Designing a nanobody against a bacterial PilZ domain protein

The target was a bacterial PilZ domain-containing protein, possibly just one domain of it.

Target sequence: MSVERRQQDRKVLSLKAELVSGKRRYSCFIKNLTAAGAYIETVPSSVPMELSPQSKVELTFQTSAGKVLNLPGVVKWSSADSKSVSRCTNCLGIEILVQSSGLKEFLKTLP

The binder was a 120-residue nanobody, numbered sequentially along its chain rather than by an antibody scheme.

Starting sequence: QVQLQESGGGLVQAGGSLRLSCAASGRTDSINVMAWFRQTPGKEREFVAAIWLDDGSALYADSVKGRLTISRGNAKNTVSLQMNVLKPDDTAVYYCAAASKTGGENKTYWGQGTQVTVSS

A model of the two together, with the target as the first chain:
Amino acid sequence: MSVERRQQDRKVLSLKAELVSGKRRYSCFIKNLTAAGAYIETVPSSVPMELSPQSKVELTFQTSAGKVLNLPGVVKWSSADSKSVSRCTNCLGIEILVQSSGLKEFLKTLP
Amino acid sequence: QVQLQESGGGLVQAGGSLRLSCAASGRTDSINVMAWFRQTPGKEREFVAAIWLDDGSALYADSVKGRLTISRGNAKNTVSLQMNVLKPDDTAVYYCAAASKTGGENKTYWGQGTQVTVSS
Repeated sequence: MSVERRQQDRKVLSLKAELVSGKRRYSCFIKNLTAAGAYIETVPSSVPMELSPQSKVELTFQTSAGKVLNLPGVVKWSSADSKSVSRCTNCLGIEILVQSSGLKEFLKTLP
Repeated sequence: QVQLQESGGGLVQAGGSLRLSCAASGRTDSINVMAWFRQTPGKEREFVAAIWLDDGSALYADSVKGRLTISRGNAKNTVSLQMNVLKPDDTAVYYCAAASKTGGENKTYWGQGTQVTVSS
């Protein structure tokens, strides 16, 4: 999947979020978001990120209206393990497992 | 074409336990994940737990780890949520959700919810 085609199909963001996998927490930014998936960039850290494809994650962020959304997901690709071309060294593609009405309503508020 | 029926909600004292169940019926052959969400007035539905039906692996929201357990039930496309050491903050309507992939797209079905009330 090309980066250009994914960007054409997704809302472009820079939304602060937290990604949780097991006991590990990663600060991150959501760069693109749809009802089915998210493209995120983790904040660089001296502790290695231990997320690979199929890792189960919870993605949590606060909307501009102050609502908290927590989205169950699975890692589909990472910039370290992907054969796809990537400009980001700390990026992940997340499939969102369940599309809640809160997520769908939030997406309608984005330009 | 998927119907979900939750059961097991009710009133319980803080520190107590409760077991919720959810059964999916209809066109269930493509359901791969079932989940629990909960909602309090004025907030969005909060993810609680999910389970992959093929292998029983689970994902929990950070806020409920160690107290709540999702498991597959005896019947196909049935799941339960065992809720222990309940707190007043666990008071909510609990919704069952089922996710299916048809034609490569995810679709989510929701139950009508069951009320859980935890008194202090």

The site on the target included strand residues K56, E58, P72 and E95, a loop from L97 to S100, and the helix that follows. The nanobody's CDR2 lay against K56, its CDR3 ran along E95 to Q99, and framework residues F37, F47 and W110 covered P72 and V98. All structures and outcomes here were computed, not measured. Each variant was compared with the baseline, the best design up to that point, and every mutation was in the binder.

The first variant, N106Q with K107Y in CDR3, was expected to hurt badly. N106 had hydrogen-bonded to the target's E95 and the backbone of I96, while K107 had no steady partner. The variant could not be placed reliably. Glutamine's extra carbon may have misaligned the amide, although the tyrosine could also have been responsible.

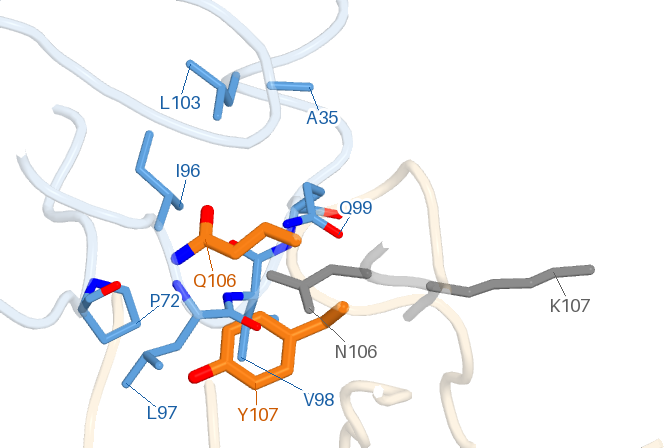
N106Q and K107Y are overlaid on the baseline pose near target I96 to Q99, with old side chains gray, new ones orange and target residues blue. In every panel, a dashed line is a polar contact in that particular model; the text counts only contacts that most of the models share.

S57L with L59V, both in CDR2, was expected to help. S57 had only grazed target K56, whereas leucine packed against it, a reminder that lysine has a long, greasy stem. Position 59 traded target K56, V57 and P72 for E58. The pose shifted, taking binder F37 from target P72 toward S100 and bringing binder E44 near target E105. Neither mutation could be credited alone, and both entered the baseline.

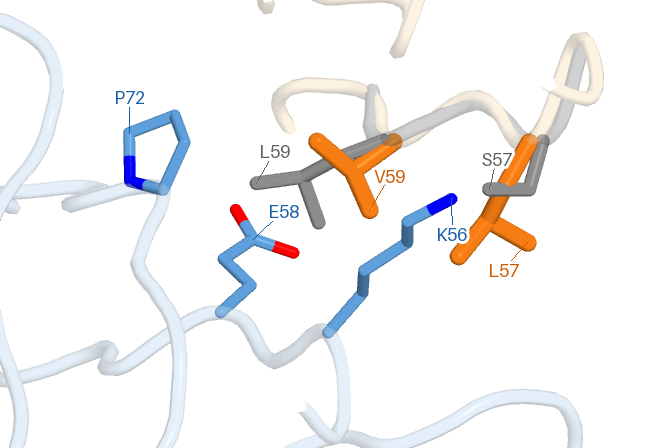
L59V and S57L appear beside target K56, E58 and P72, with the old binder overlaid on the new pose.

Combining W52S in CDR2 with T108Q in CDR3 was expected to hurt. W52 had covered target K56, P72 and L97, and T108 had hydrogen-bonded to both the backbone and side chain of Q99. The nanobody moved elsewhere, with S52 at target F29 and K31, and Q108 at target P44 and S45. Removing the broad ring, the threonine or both probably loosened the original arrangement.

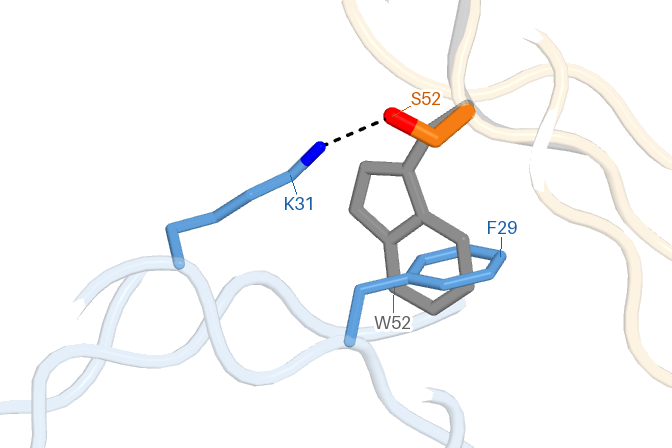
W52S is shown with target F29 and K31, with the old binder overlaid on the new pose.

D55W in CDR2, again with T108Q, was expected to hurt severely. The mutations removed D55's salt bridge to target K56 and the threonine that bonded to Q99, and no dependable pose emerged. Tryptophan offers surface area but cannot balance a lysine's charge.

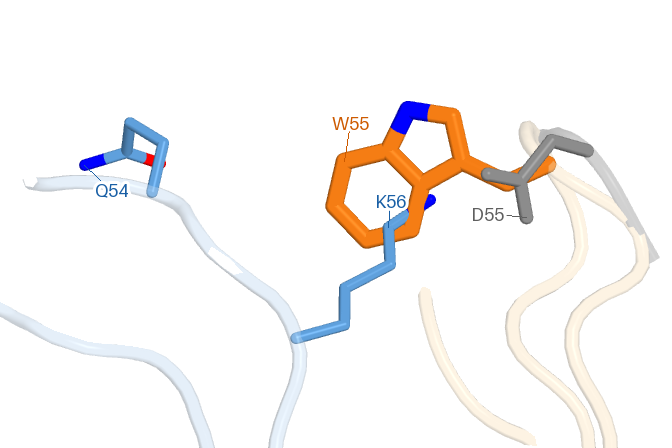
D55W is overlaid on the baseline pose beside target Q54 and K56.

For D54E in CDR2 with T108D, the expectation was also a large loss. D54 had formed its own salt bridge with target K56, and T108 had engaged Q99. The variant's position was too uncertain to read contacts from. Glutamate kept the charge but changed its reach, while aspartate cannot normally donate a hydrogen bond as threonine's hydroxyl does.

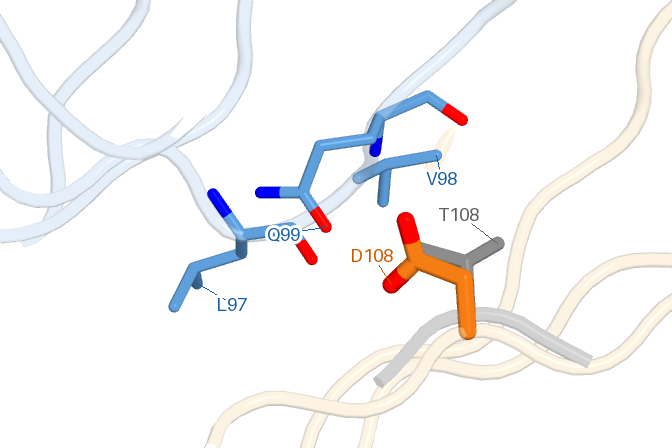
T108D is overlaid on the baseline pose near target L97, V98 and Q99.

In CDR1, N32T with V33L was expected to help. Both original residues had only brushed the target loop around L97. T32 made no lasting contact, but the longer L33 packed against L97, and framework E44 gained a hydrogen bond to target S101. Better hydrophobic contact was a plausible reason, though leucine was not tested alone. Both mutations were carried forward.

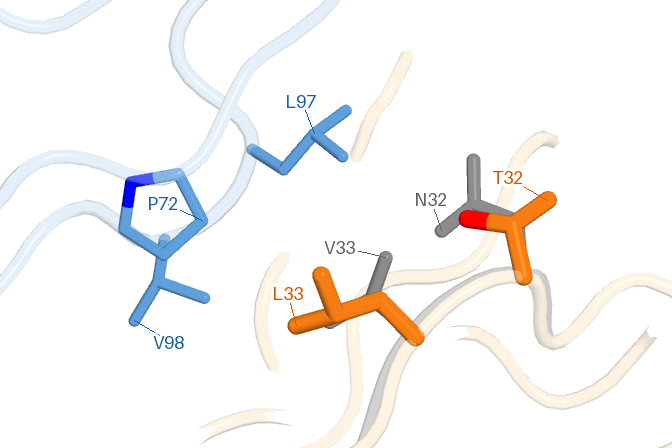
V33L and N32T are shown with target P72, L97 and V98.

W52E with the CDR3 mutation A99Y was expected to hurt greatly. W52 had rested on target K56 and L97, and A99 on L97 as well. The binder relocated, with E52 forming a salt bridge to target K31 while lying near the like-charged E41, and Y99 meeting target P44. Putting a charge and a bulky ring where nonpolar side chains had met L97 may have spoiled that fit.

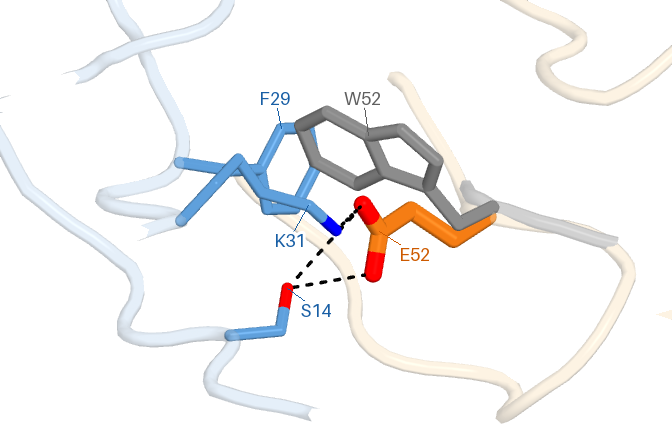
W52E appears with target S14, F29 and K31, with the old binder overlaid on the new pose.

Restoring leucine through V59L, together with N106E, was expected to hurt. L59 kept valine's contact with target E58 and added P72. In this baseline N106 packed on target L97 and hydrogen-bonded to its backbone; glutamate kept the packing, lost the bond and sat close to target E95. Repulsion between the acids was a likely contributor.

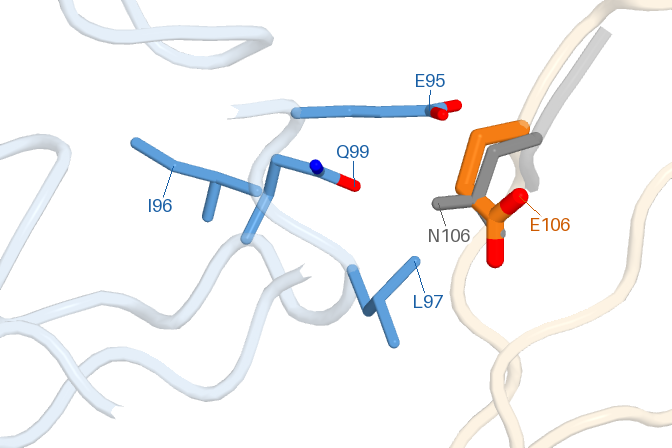
N106E is shown beside target E95, I96, L97 and Q99.

A steep decline was expected from W52L with N106Y. The nanobody took another pose, in which L52 had left target K56 and L97 for F29, and Y106 had left L97 for T89 and C91. Leucine is hydrophobic but lacks tryptophan's flat face, and tyrosine may have been too large to replace asparagine against the backbone.

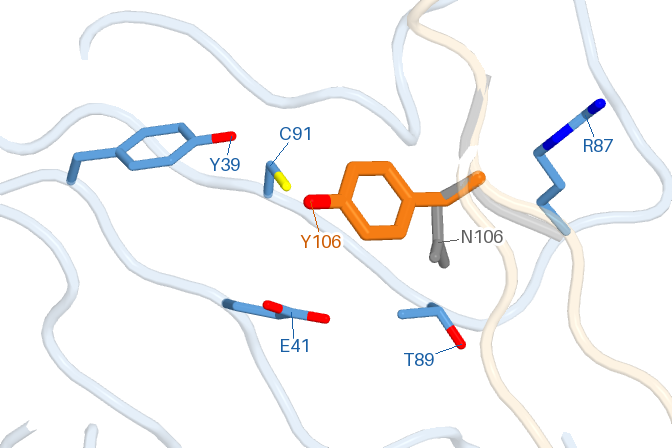
N106Y appears near target Y39, T89 and C91, with the old binder overlaid on the new pose.

Pairing W52L with V59L was likewise expected to hurt badly. L52 again went to target F29, and L59 moved from E58 to K16, S27 and F29. Since leucine at 59 had been compatible with the original site in earlier designs, losing tryptophan was the likelier cause of the move.

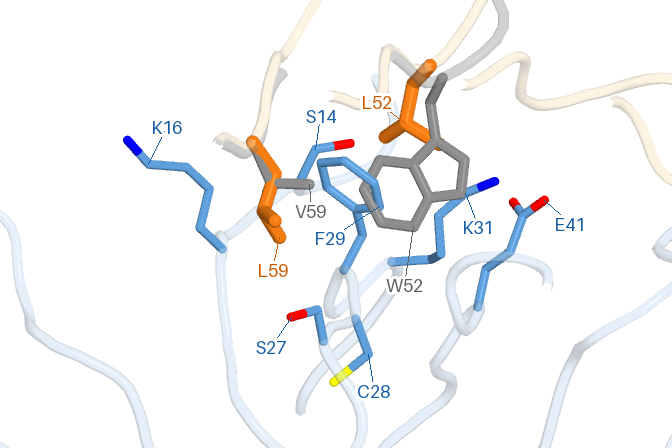
W52L and V59L are shown near target K16, S27 and F29, with the old binder overlaid on the new pose.

W52Q with T108R was expected to do considerable harm. By now T108 packed on target V98 and hydrogen-bonded to the L97 backbone as well as to Q99. In the altered pose R108 met target S45, while Q52 had exchanged K56 and L97 for S14, F29 and K31. These long polar side chains found new hydrogen bonds, which evidently did not make up for the contacts lost.

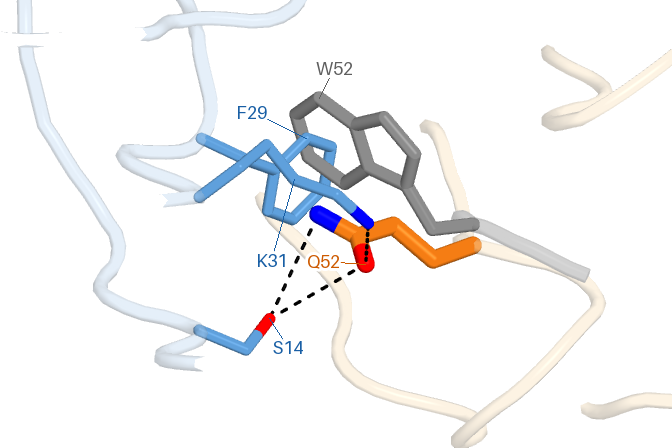
W52Q appears with target S14, F29 and K31, with the old binder overlaid on the new pose.

A50E in CDR2 with A99S was expected to hurt heavily. A50 had lightly touched target P72, and A99 had packed on L97. No credible pose was found. Both mutations put polar groups by nonpolar surface, where shedding water may have cost more than it returned.

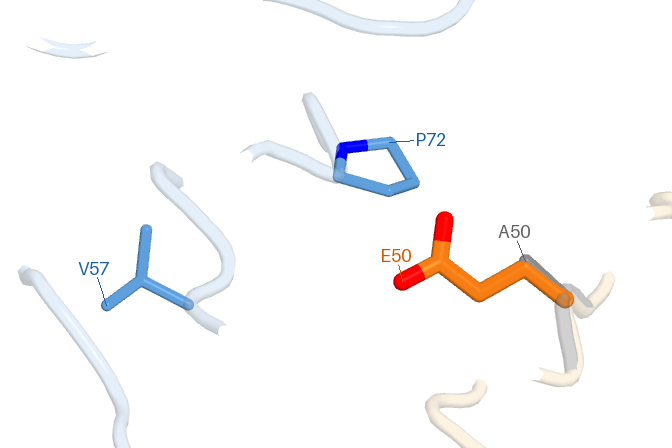
A50E is overlaid on the baseline pose beside target V57 and P72.

With W52H and D54T, a major setback was expected. The binder changed pose, and histidine, in place of packing on target K56 and L97, met F29 and hydrogen-bonded to K31 and E41. T54 lost aspartate's salt bridge to K56 and found no regular partner. Weakening both the packing and the charge pairing at that lysine may have released CDR2.

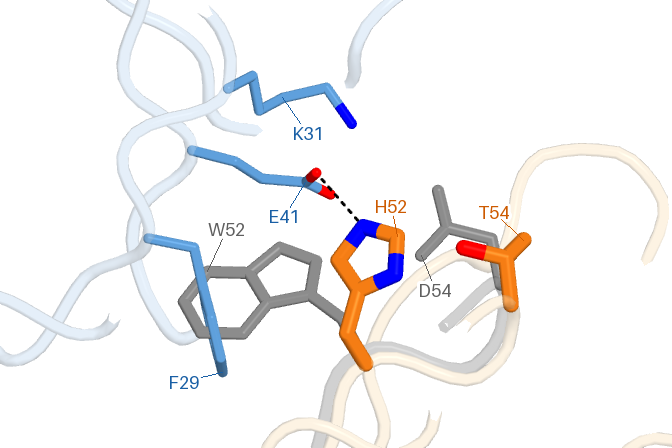
W52H and D54T are shown with target F29, K31 and E41, with the old binder overlaid on the new pose.

D54E with A99L was expected to hurt sharply. The original residues had engaged target K56 and L97, respectively, and the variant could not be positioned with confidence. Both mutations preserved chemical character while adding length, which suggested that at least one position had little room to spare.

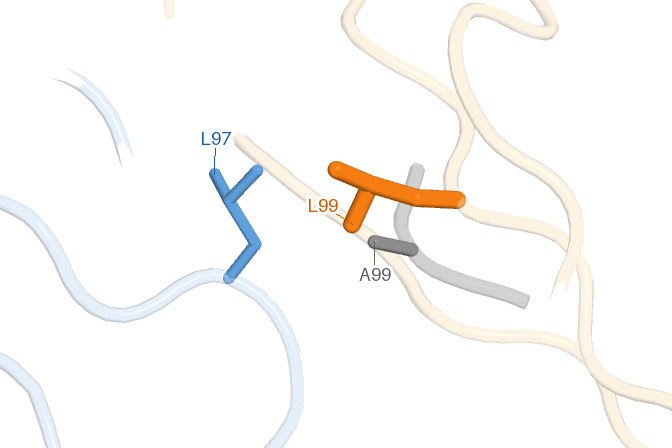
A99L is shown next to target L97.

W52T with T108L was expected to be much worse than the baseline. It took away the ring covering target K56 and L97 and the hydroxyl facing L97 to Q99, and yielded no trustworthy pose. Threonine has far less surface than tryptophan, and leucine's side chain cannot hydrogen-bond.

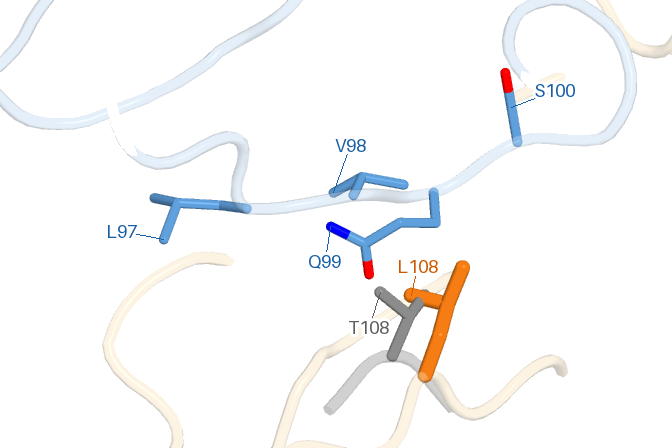
T108L is overlaid on the baseline pose along target L97 to S100.

L33F with T108V was expected to hurt substantially. The binder stayed at the site, and F33 extended leucine's contact with target L97 to P72 and V98. V108 still packed on V98 but lost the hydrogen bonds to L97 and Q99. Elsewhere, binder E44 traded its bond to target S101 for a salt bridge with K67, and W110 lost target S100. Valine is nearly threonine's shape, so the missing hydroxyl was a reasonable suspect, though crowding by phenylalanine could not be excluded.

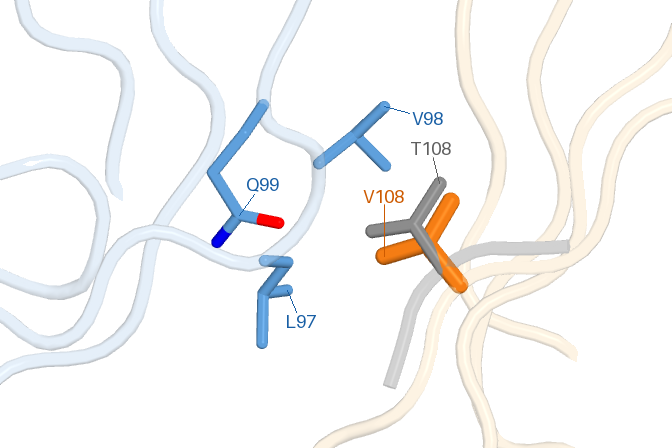
T108V is shown beside target L97, V98 and Q99.

From W52F with the CDR3 mutation K101S, a large drop was expected. Phenylalanine still packed on target K56 and L97, but serine gave up the salt bridge to target E95. Binder N106 gained a bond to the target's I96 backbone, while T108 lost its packing on V98. The lost charge pair, the smaller ring or both could have been responsible.

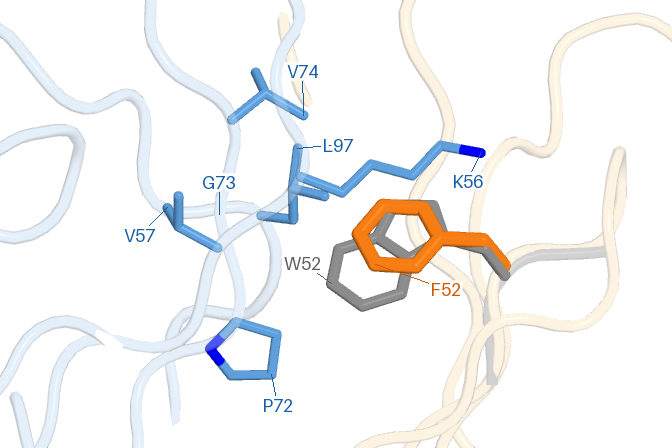
W52F is shown among target K56, P72 and L97.

The best design overall carried N32T, V33L, S57L and L59V. It had a confidently modelled interface and was expected to be far better than the starting nanobody.

Final sequence: QVQLQESGGGLVQAGGSLRLSCAASGRTDSITLMAWFRQTPGKEREFVAAIWLDDGLAVYADSVKGRLTISRGNAKNTVSLQMNVLKPDDTAVYYCAAASKTGGENKTYWGQGTQVTVSS

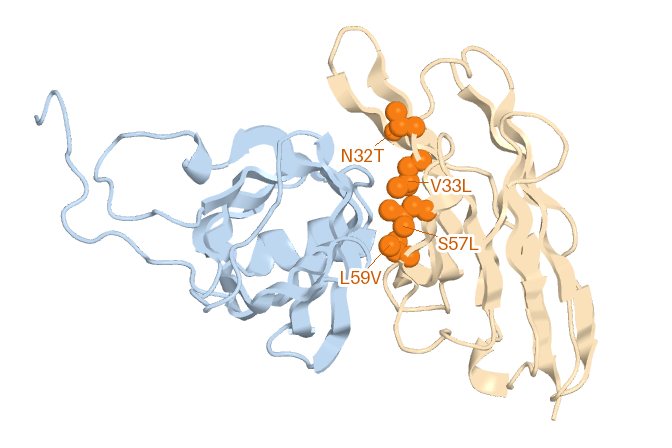
The final complex has the target in pale blue, the binder in pale orange and the side chains changed from the start as orange spheres.

Because mutations came in pairs, the preferences at single positions remained inferences. The predictions favored nonpolar cover for target L97 from binder L33, W52 and a small A99, with framework F37 and W110 on target V98 and F47 on P72. Target K56 was best met by both packing, from W52 and L57, and negative charge, from D54 and D55, with binder V59 nearby on target E58. Tryptophan at 52 appeared central, since among its replacements only the large, nonpolar ring of phenylalanine kept the pose, and even that variant fared poorly.

In CDR3, the predictions favored a positive K101 opposite target E95 and short polar side chains, N106 and T108, hydrogen-bonding along target L97 to Q99. They argued against an acid near E95, polar groups at binder 50 and 99, extra bulk at 99 or 106, changes to the CDR2 aspartates, and loss of the hydroxyl at 108. The gains came in variants that placed leucine where a smaller side chain had only just reached the target, while leaving those polar partners intact.